# Tuning a nanobody against a DUF2442 protein

The target is a DUF2442 domain-containing protein from Bacteroidota: MEKAYNIDSVLITDEHLILVIDNQEYKFLLSDISEKLSRASDMERNDFRISPSGYGIHWRLLDEDISLNGLFSKSR

The starting binder is a nanobody: QVQLQESGGGLVQAGGSLKLSCTASGLTSSLQTMGWFRQIARKKREFVASIIIGNGDTNYLDSVKGRFIISRDDAKNTLYLQMNSLKPEDTAVYYCAASNRYITDGSERFYNYWGQGTQVTVSS

Folding the sequences together gives this model.
Amino acid sequence: MEKAYNIDSVLITDEHLILVIDNQEYKFLLSDISEKLSRASDMERNDFRISPSGYGIHWRLLDEDISLNGLFSKSR
Amino acid sequence: QVQLQESGGGLVQAGGSLKLSCTASGLTSSLQTMGWFRQIARKKREFVASIIIGNGDTNYLDSVKGRFIISRDDAKNTLYLQMNSLKPEDTAVYYCAASNRYITDGSERFYNYWGQGTQVTVSS
């Protein structure tokens, strides 16, 4: 099942991706979700754009995409 | 630890223009969003404009679109707000704000750092 998410903010650090969606905070360890992001420089990690539909986040310098449905889905 | 310093406020006649500046210093490399808010006397502080540092995407309060232009000089760590066609309703204390978050709306709740404010007064 695929959902569009209303992302309020995105914070990325050297260890975590932190999303606020509908006023709830979700924290993901980068090493669990993307080796590219985990090993990236600050410049590479911070150059991203949220898709217009709210389905994912794209990092241009790394050519990396993360699906929000993929992050939240555990029933596959 | 980021410090923000506004400048450029003042008195201007309706229809005139003014350019605000905000210089960021300290640990600025992690900043993702900068913006301008304003507080009209005895009202809640309201969002005016924001810019995403990494990609330059901007967002504006509807009532200032086409009149105000937010921009940034990356080399100087300086944020600008060019205010054109000023109206008496634009009279307010203008605040520079910054965050290490990528912020997609006009909510001030995600902004970590704030300047002291600069007064803009638009006379008729």

Residues are numbered sequentially along each chain, without an antibody numbering scheme. Every structure and outcome here is a computed prediction, untested by experiment.

The site centers on the target's strand from Asp8 to Leu11, flanked by Val20, Asn23 and Glu25 in one region and by Asn46, Phe48, Arg49 and Ile50 in another. The binder's CDR3 runs along this strand, pairing backbone to backbone through Tyr102 and Thr104. Its CDR2 meets the target's Arg49, and its CDR1 reaches the target's Asn46.

Each variant makes several swaps in the template, the best design so far.

## 1. Q32Y + T104R + R109E

The binder bearing these swaps is predicted to engage the target less tightly than the template does. It has no reliable pose, so we reason from the old contacts. The binder's Gln32 hydrogen-bonds to the target's Asn46, Thr104 to the target's backbone at Ile7 and Asp8, and Arg109 forms a salt bridge with that same Asp8. Glutamate at 109 may turn attraction into repulsion, though any of the swaps could be responsible.

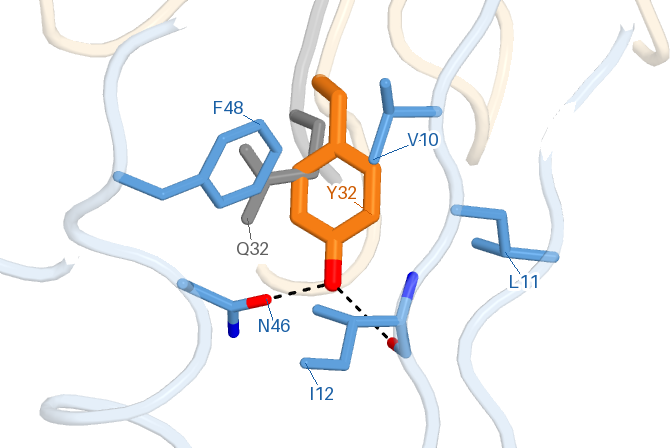
Q32Y near the target's Asn46 and Phe48, with the old side chain gray, the new one orange and target residues blue. Each close-up shows one of several predicted models, with close polar atoms joined by dashes; the text counts only contacts that most of the models share.

## 2. N55Q + Y102F

This variant is expected to bind about as strongly as the template, which stays. In CDR2, the longer Gln55 keeps asparagine's contact with the target's Arg49 and adds a hydrogen bond to the Phe48 backbone. Phe102 still lies against the target's Phe48 and Ile50 and pairs with the Val10 backbone, suggesting that tyrosine's hydroxyl is dispensable. Losses, including the salt bridge from the binder's Asp57 to Arg49, may offset the gain.

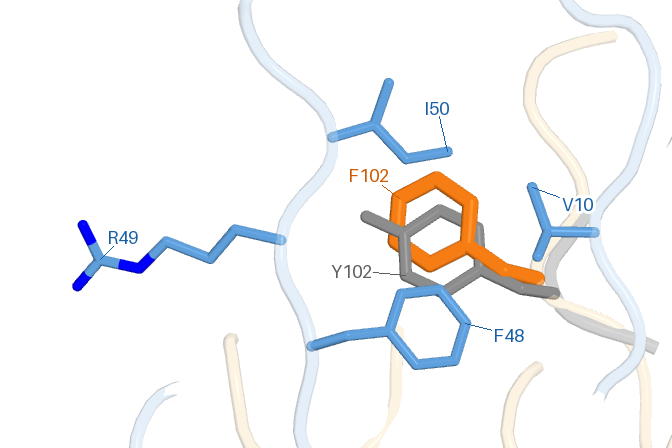
Y102F beside the target's Val10, Phe48 and Ile50.

## 3. N55Q + D105R

Swapping in this pair should, by the prediction, make a stronger binder. The binder's Asp105 sits close to the target's Asp8, like charge against like, and arginine replaces that with a salt bridge. Gln55 again reaches the target's Phe48 backbone, while the binder's Asp57 and Arg109 lose their salt bridges. The charge reversal is the likelier cause, since Gln55 also appears in the neutral variant 2. Both swaps enter the template.

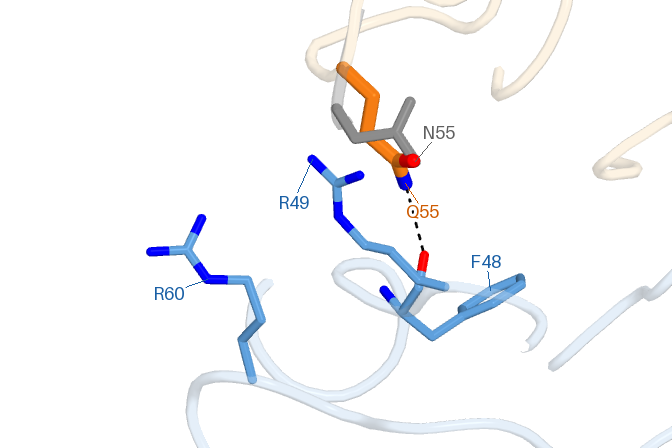
N55Q beside the target's Phe48 and Arg49.

## 4. Y102V + F110I

With these swaps, the modelled binder holds the target less tightly than the template does. Its placement is uncertain. In the template, Tyr102 covers the target's Phe48 and Ile50, and Phe110 covers Asp8, Ser9 and Val20. The replacements are hydrophobic but smaller, and may not span those surfaces.

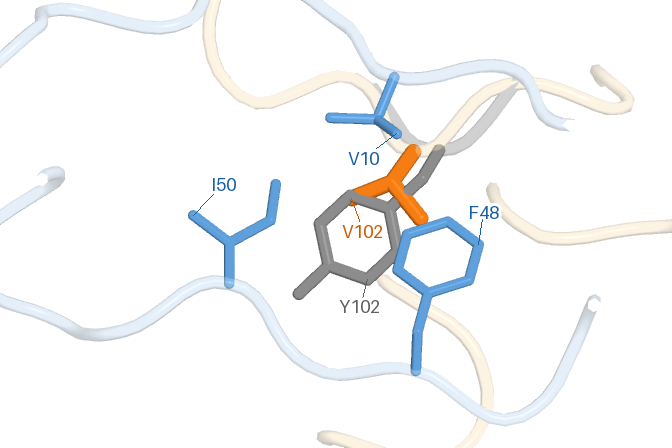
Y102V near the target's Val10, Phe48 and Ile50.

## 5. Q55D + R101M

This variant is predicted to engage the target far more weakly than the template. No dependable pose emerges. Methionine cannot reproduce the hydrogen bond from the binder's Arg101 to the target's Ser9, and aspartate lacks the donor that Gln55 offers the target's Phe48 backbone. The chance to pair with the target's Arg49 apparently does not compensate.

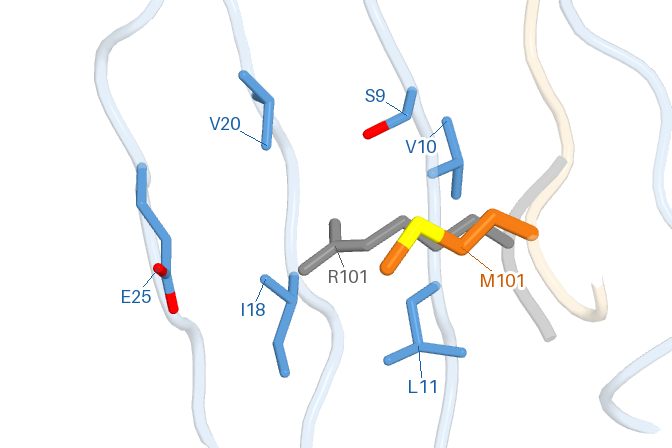
R101M near the target's Ser9, Leu11 and Glu25.

## 6. N100S + F110L

These swaps leave a binder with weaker predicted affinity. Position 100 only grazes the target's Leu11, before and after. Leu110 keeps the target's Val20 but loses the ring's contacts with Asp8 and Ser9. That smaller footprint may contribute, although serine could also alter the loop.

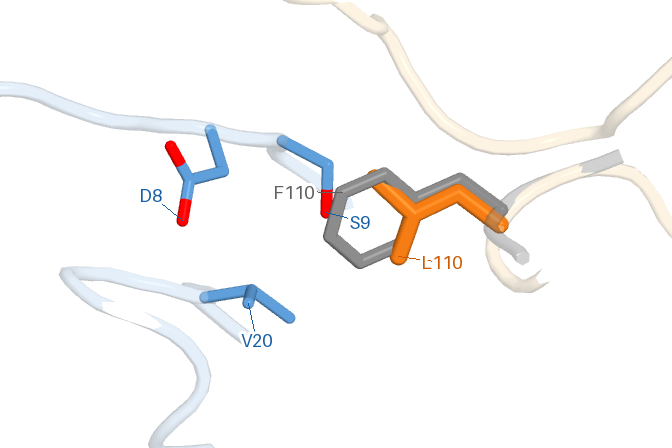
F110L beside the target's Asp8, Ser9 and Val20.

## 7. Y102R + F110Y

The binder bearing this pair is expected to hold the target far less tightly than the template does, and it cannot be placed with confidence. Arginine would bring a charge to the target's hydrophobic Phe48 and Ile50, while Tyr110 would add a hydroxyl near the target's Val20. Either could be costly to bury.

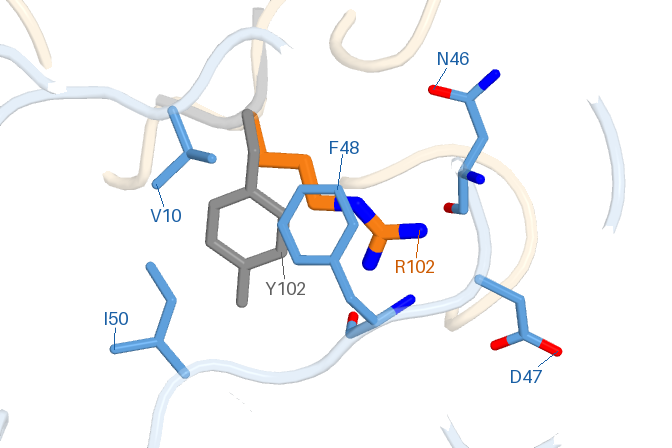
Y102R laid onto the template's pose, near the target's Phe48 and Ile50.

## 8. Q32R + R101G + R105G

In the prediction, this variant engages the target far less strongly than the template, with no settled pose. The glycines remove the side chains that reach the target's Ser9, Leu11 and Asp8, and may loosen CDR3. Arg32 may also disrupt glutamine's hydrogen bonds to the target's Asn46.

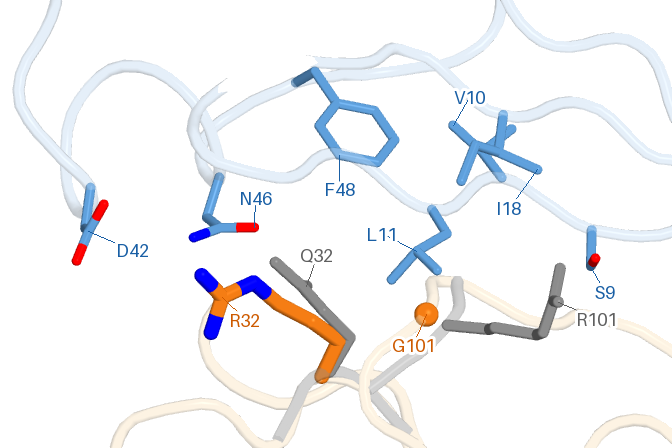
R101G and Q32R laid onto the template's pose, near the target's Ser9, Leu11 and Asn46.

## 9. Q32N + R105L

Swapping in these residues is predicted to leave a much weaker binder, whose position is again unclear. Asparagine keeps Gln32's amide but may be too short to reach the target's Asn46. Leucine at 105 cannot form arginine's salt bridge with the target's Asp8.

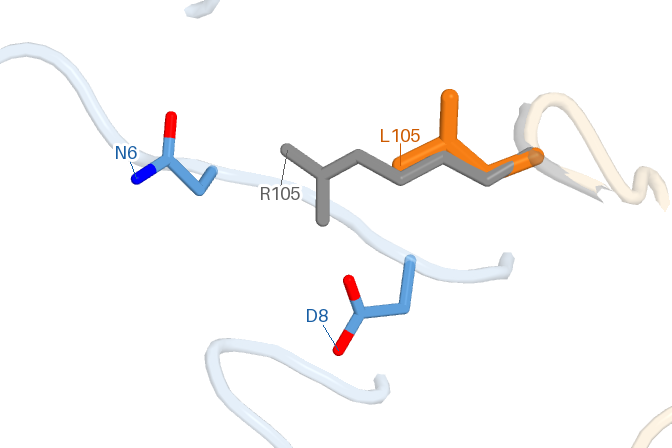
R105L laid onto the template's pose, near the target's Asn6 and Asp8.

## 10. Y102R + R105L

This binder is modelled as gripping the target far less tightly than the template does. Lacking a trustworthy pose, we infer a double mismatch: a charge faces the target's hydrophobic Phe48 and Ile50, and a hydrocarbon faces its acidic Asp8. Both swaps appear in earlier losing variants, but never alone.

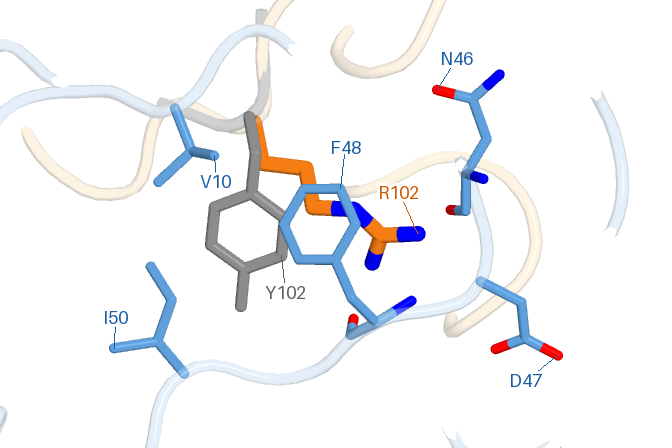
Y102R laid onto the template's pose, with the target's Val10, Phe48 and Ile50.

## 11. N100D + Y102D + I103V

This variant's computed binding is far weaker than the template's, and its pose is unresolved. The binder's Asn100 and Ile103 only brush the target's strand, so suspicion falls on Asp102, which puts a short, charged group where a ring meets the target's Phe48 and Ile50.

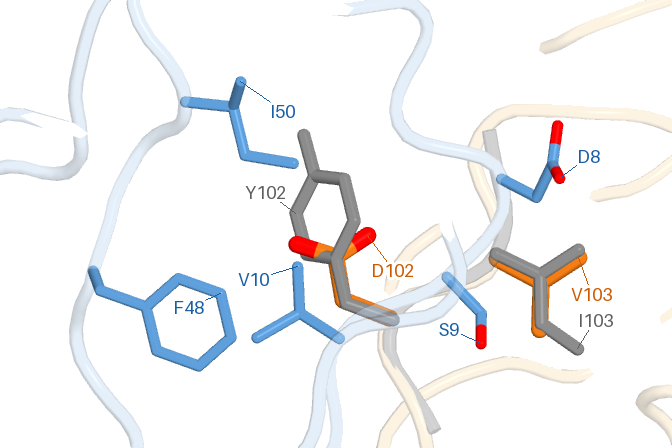
Y102D and I103V laid onto the template's pose, near the target's Ser9, Val10 and Phe48.

## 12. R101Y + Y102V + R105A

These swaps are expected to weaken binding, and they yield no convincing pose. They replace the arginine that hydrogen-bonds to the target's Ser9, the ring against its Phe48 and Ile50, and the arginine paired with its Asp8. Their separate costs cannot be told apart.

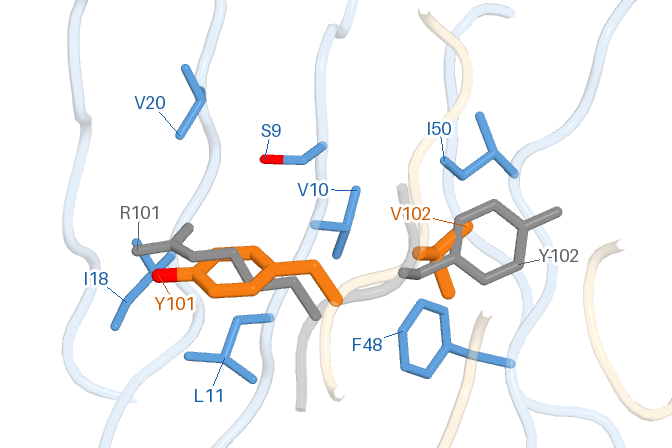
Y102V and R101Y near the target's Ser9, Leu11 and Phe48.

## 13. T104L + S107R

The binder bearing these swaps is predicted to engage the target more tightly than the template does. Leu104 gives up threonine's side-chain hydrogen bonds but nestles against the target's Ile7, Asp8 and Ile50, preserving the backbone pairing. Ser107 has no lasting contact, whereas Arg107 forms a salt bridge with the target's Asp8. The binder's Arg105 also gains a backbone hydrogen bond there. Hydrophobic burial and charge pairing may both help, and both swaps carry forward.

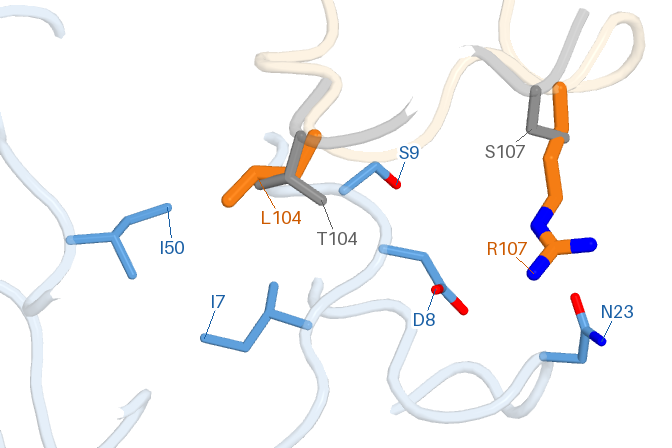
T104L and S107R beside the target's Ile7, Asp8 and Ile50.

## 14. G54S + Y102F + L104Y

This variant is computed to bind more strongly than the template, and replaces it. Tyr104 touches the same target residues as leucine, perhaps covering them more fully. Phe102 now rests against the target's Asn46 and Phe48, leaving Ile50, while the binder's Arg101 loses touch with the target's Leu11. Position 54 makes no steady contact either way. The contacts do not single out a cause.

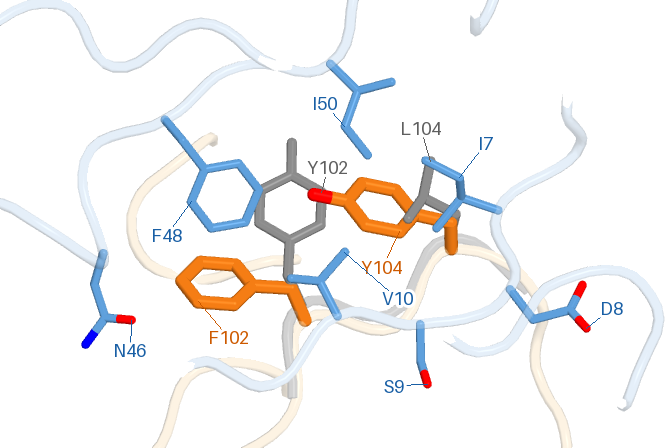
L104Y and Y102F beside the target's Ile7, Asn46, Phe48 and Ile50.

## 15. R107K + F110L

Swapping in this pair leaves an about equally good binder in the prediction, so the template stays. Lys107 preserves the salt bridge to the target's Asp8 and adds a hydrogen bond to Asn23, where the binder's Arg109 also gains contacts. Leu110 loses the target's Ser9, and Tyr104 loses its Ile7. Unlike in variant 6, leucine retains the target's Asp8, so its cost may depend on its neighbors.

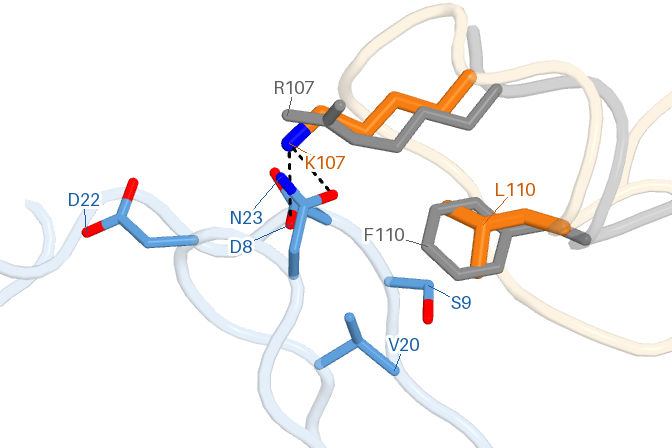
R107K and F110L near the target's Asp8, Val20 and Asn23.

## 16. G106P + Y111F

With these swaps, the binder is expected to hold the target more tightly than the template does. Neither position makes steady contact before or after, but the binder's Arg105 gains a hydrogen bond to the target's Asn6 backbone and a salt bridge with Asp22. Proline may stiffen CDR3 and aim its neighbor, though Phe111 could contribute too. Both swaps join the template.

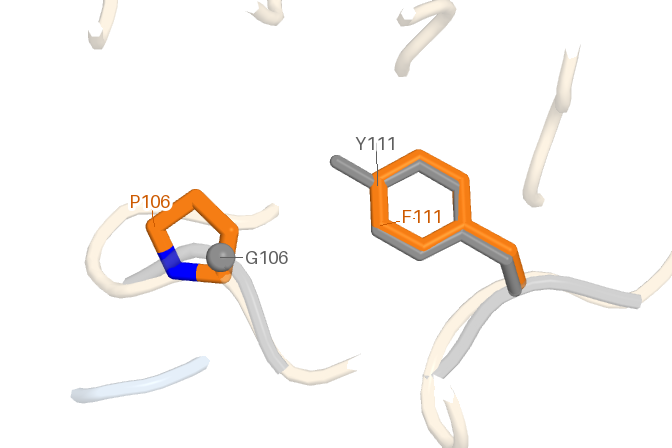
G106P and Y111F, with no target residue close enough to be drawn.

## 17. R101G + R107G + F110V

This variant is predicted to engage the target far less strongly than the template, which stays. Gly101 loses arginine's hydrogen bond to the target's Ser9 and salt bridge with Glu25. Gly107 loses the bridge to the target's Asp8, and Val110 falls short of the surface phenylalanine covers. The binder's Arg105 also lets go of the target's Asn6 backbone. These losses together plausibly explain the drop.

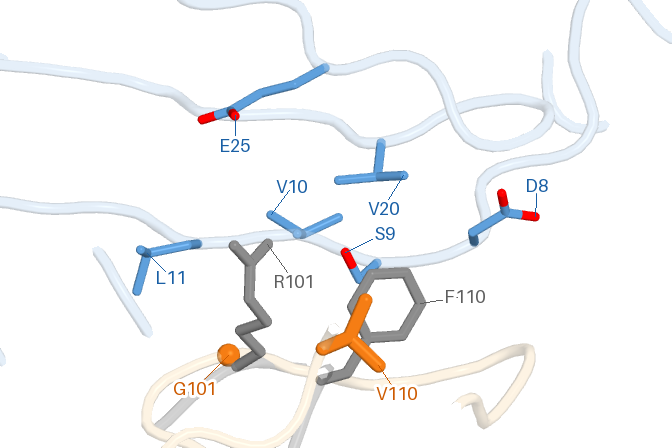
R101G and F110V near the target's Ser9, Val20 and Glu25.

## The resulting design and its lessons

The best design is variant 16, with a confidently modelled interface and far stronger predicted binding than the start: QVQLQESGGGLVQAGGSLKLSCTASGLTSSLQTMGWFRQIARKKREFVASIIISQGDTNYLDSVKGRFIISRDDAKNTLYLQMNSLKPEDTAVYYCAASNRFIYRPRERFFNYWGQGTQVTVSS

It carries G54S + N55Q + Y102F + T104Y + D105R + G106P + S107R + Y111F.

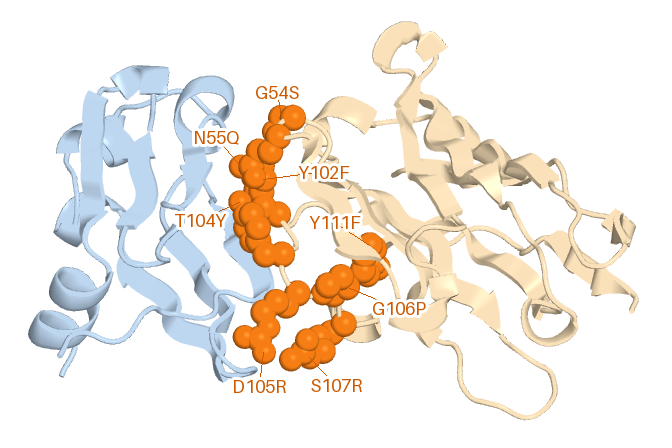
The final complex, with the target pale blue, the binder pale orange and the side chains that differ from the start as orange spheres.

No swap is tested alone, so the lessons are inferences. The predictions favor a CDR3 that pairs with the target's backbone at Asp8 and Val10 and presents positive charge to its acidic residues. The binder's Arg105 meets Asp8 and Asp22, arginine or lysine at 107 meets Asp8, and Arg101 meets Ser9 and Glu25.

They also favor aromatic rings on the binder: phenylalanine or tyrosine at 102 against the target's Phe48, tyrosine at 104 against Ile7 and Ile50, and phenylalanine at 110 over Ser9 and Val20, where leucine is sometimes tolerated. Proline at 106 may support the loop, while the binder's Gln55 and Asp57 complete the interface at the target's Phe48 and Arg49.

The predictions argue against acidic side chains near the target's Asp8, small or charged residues at binder position 102, valine or isoleucine at 110, and removing the positive charges at 101, 105 and 107.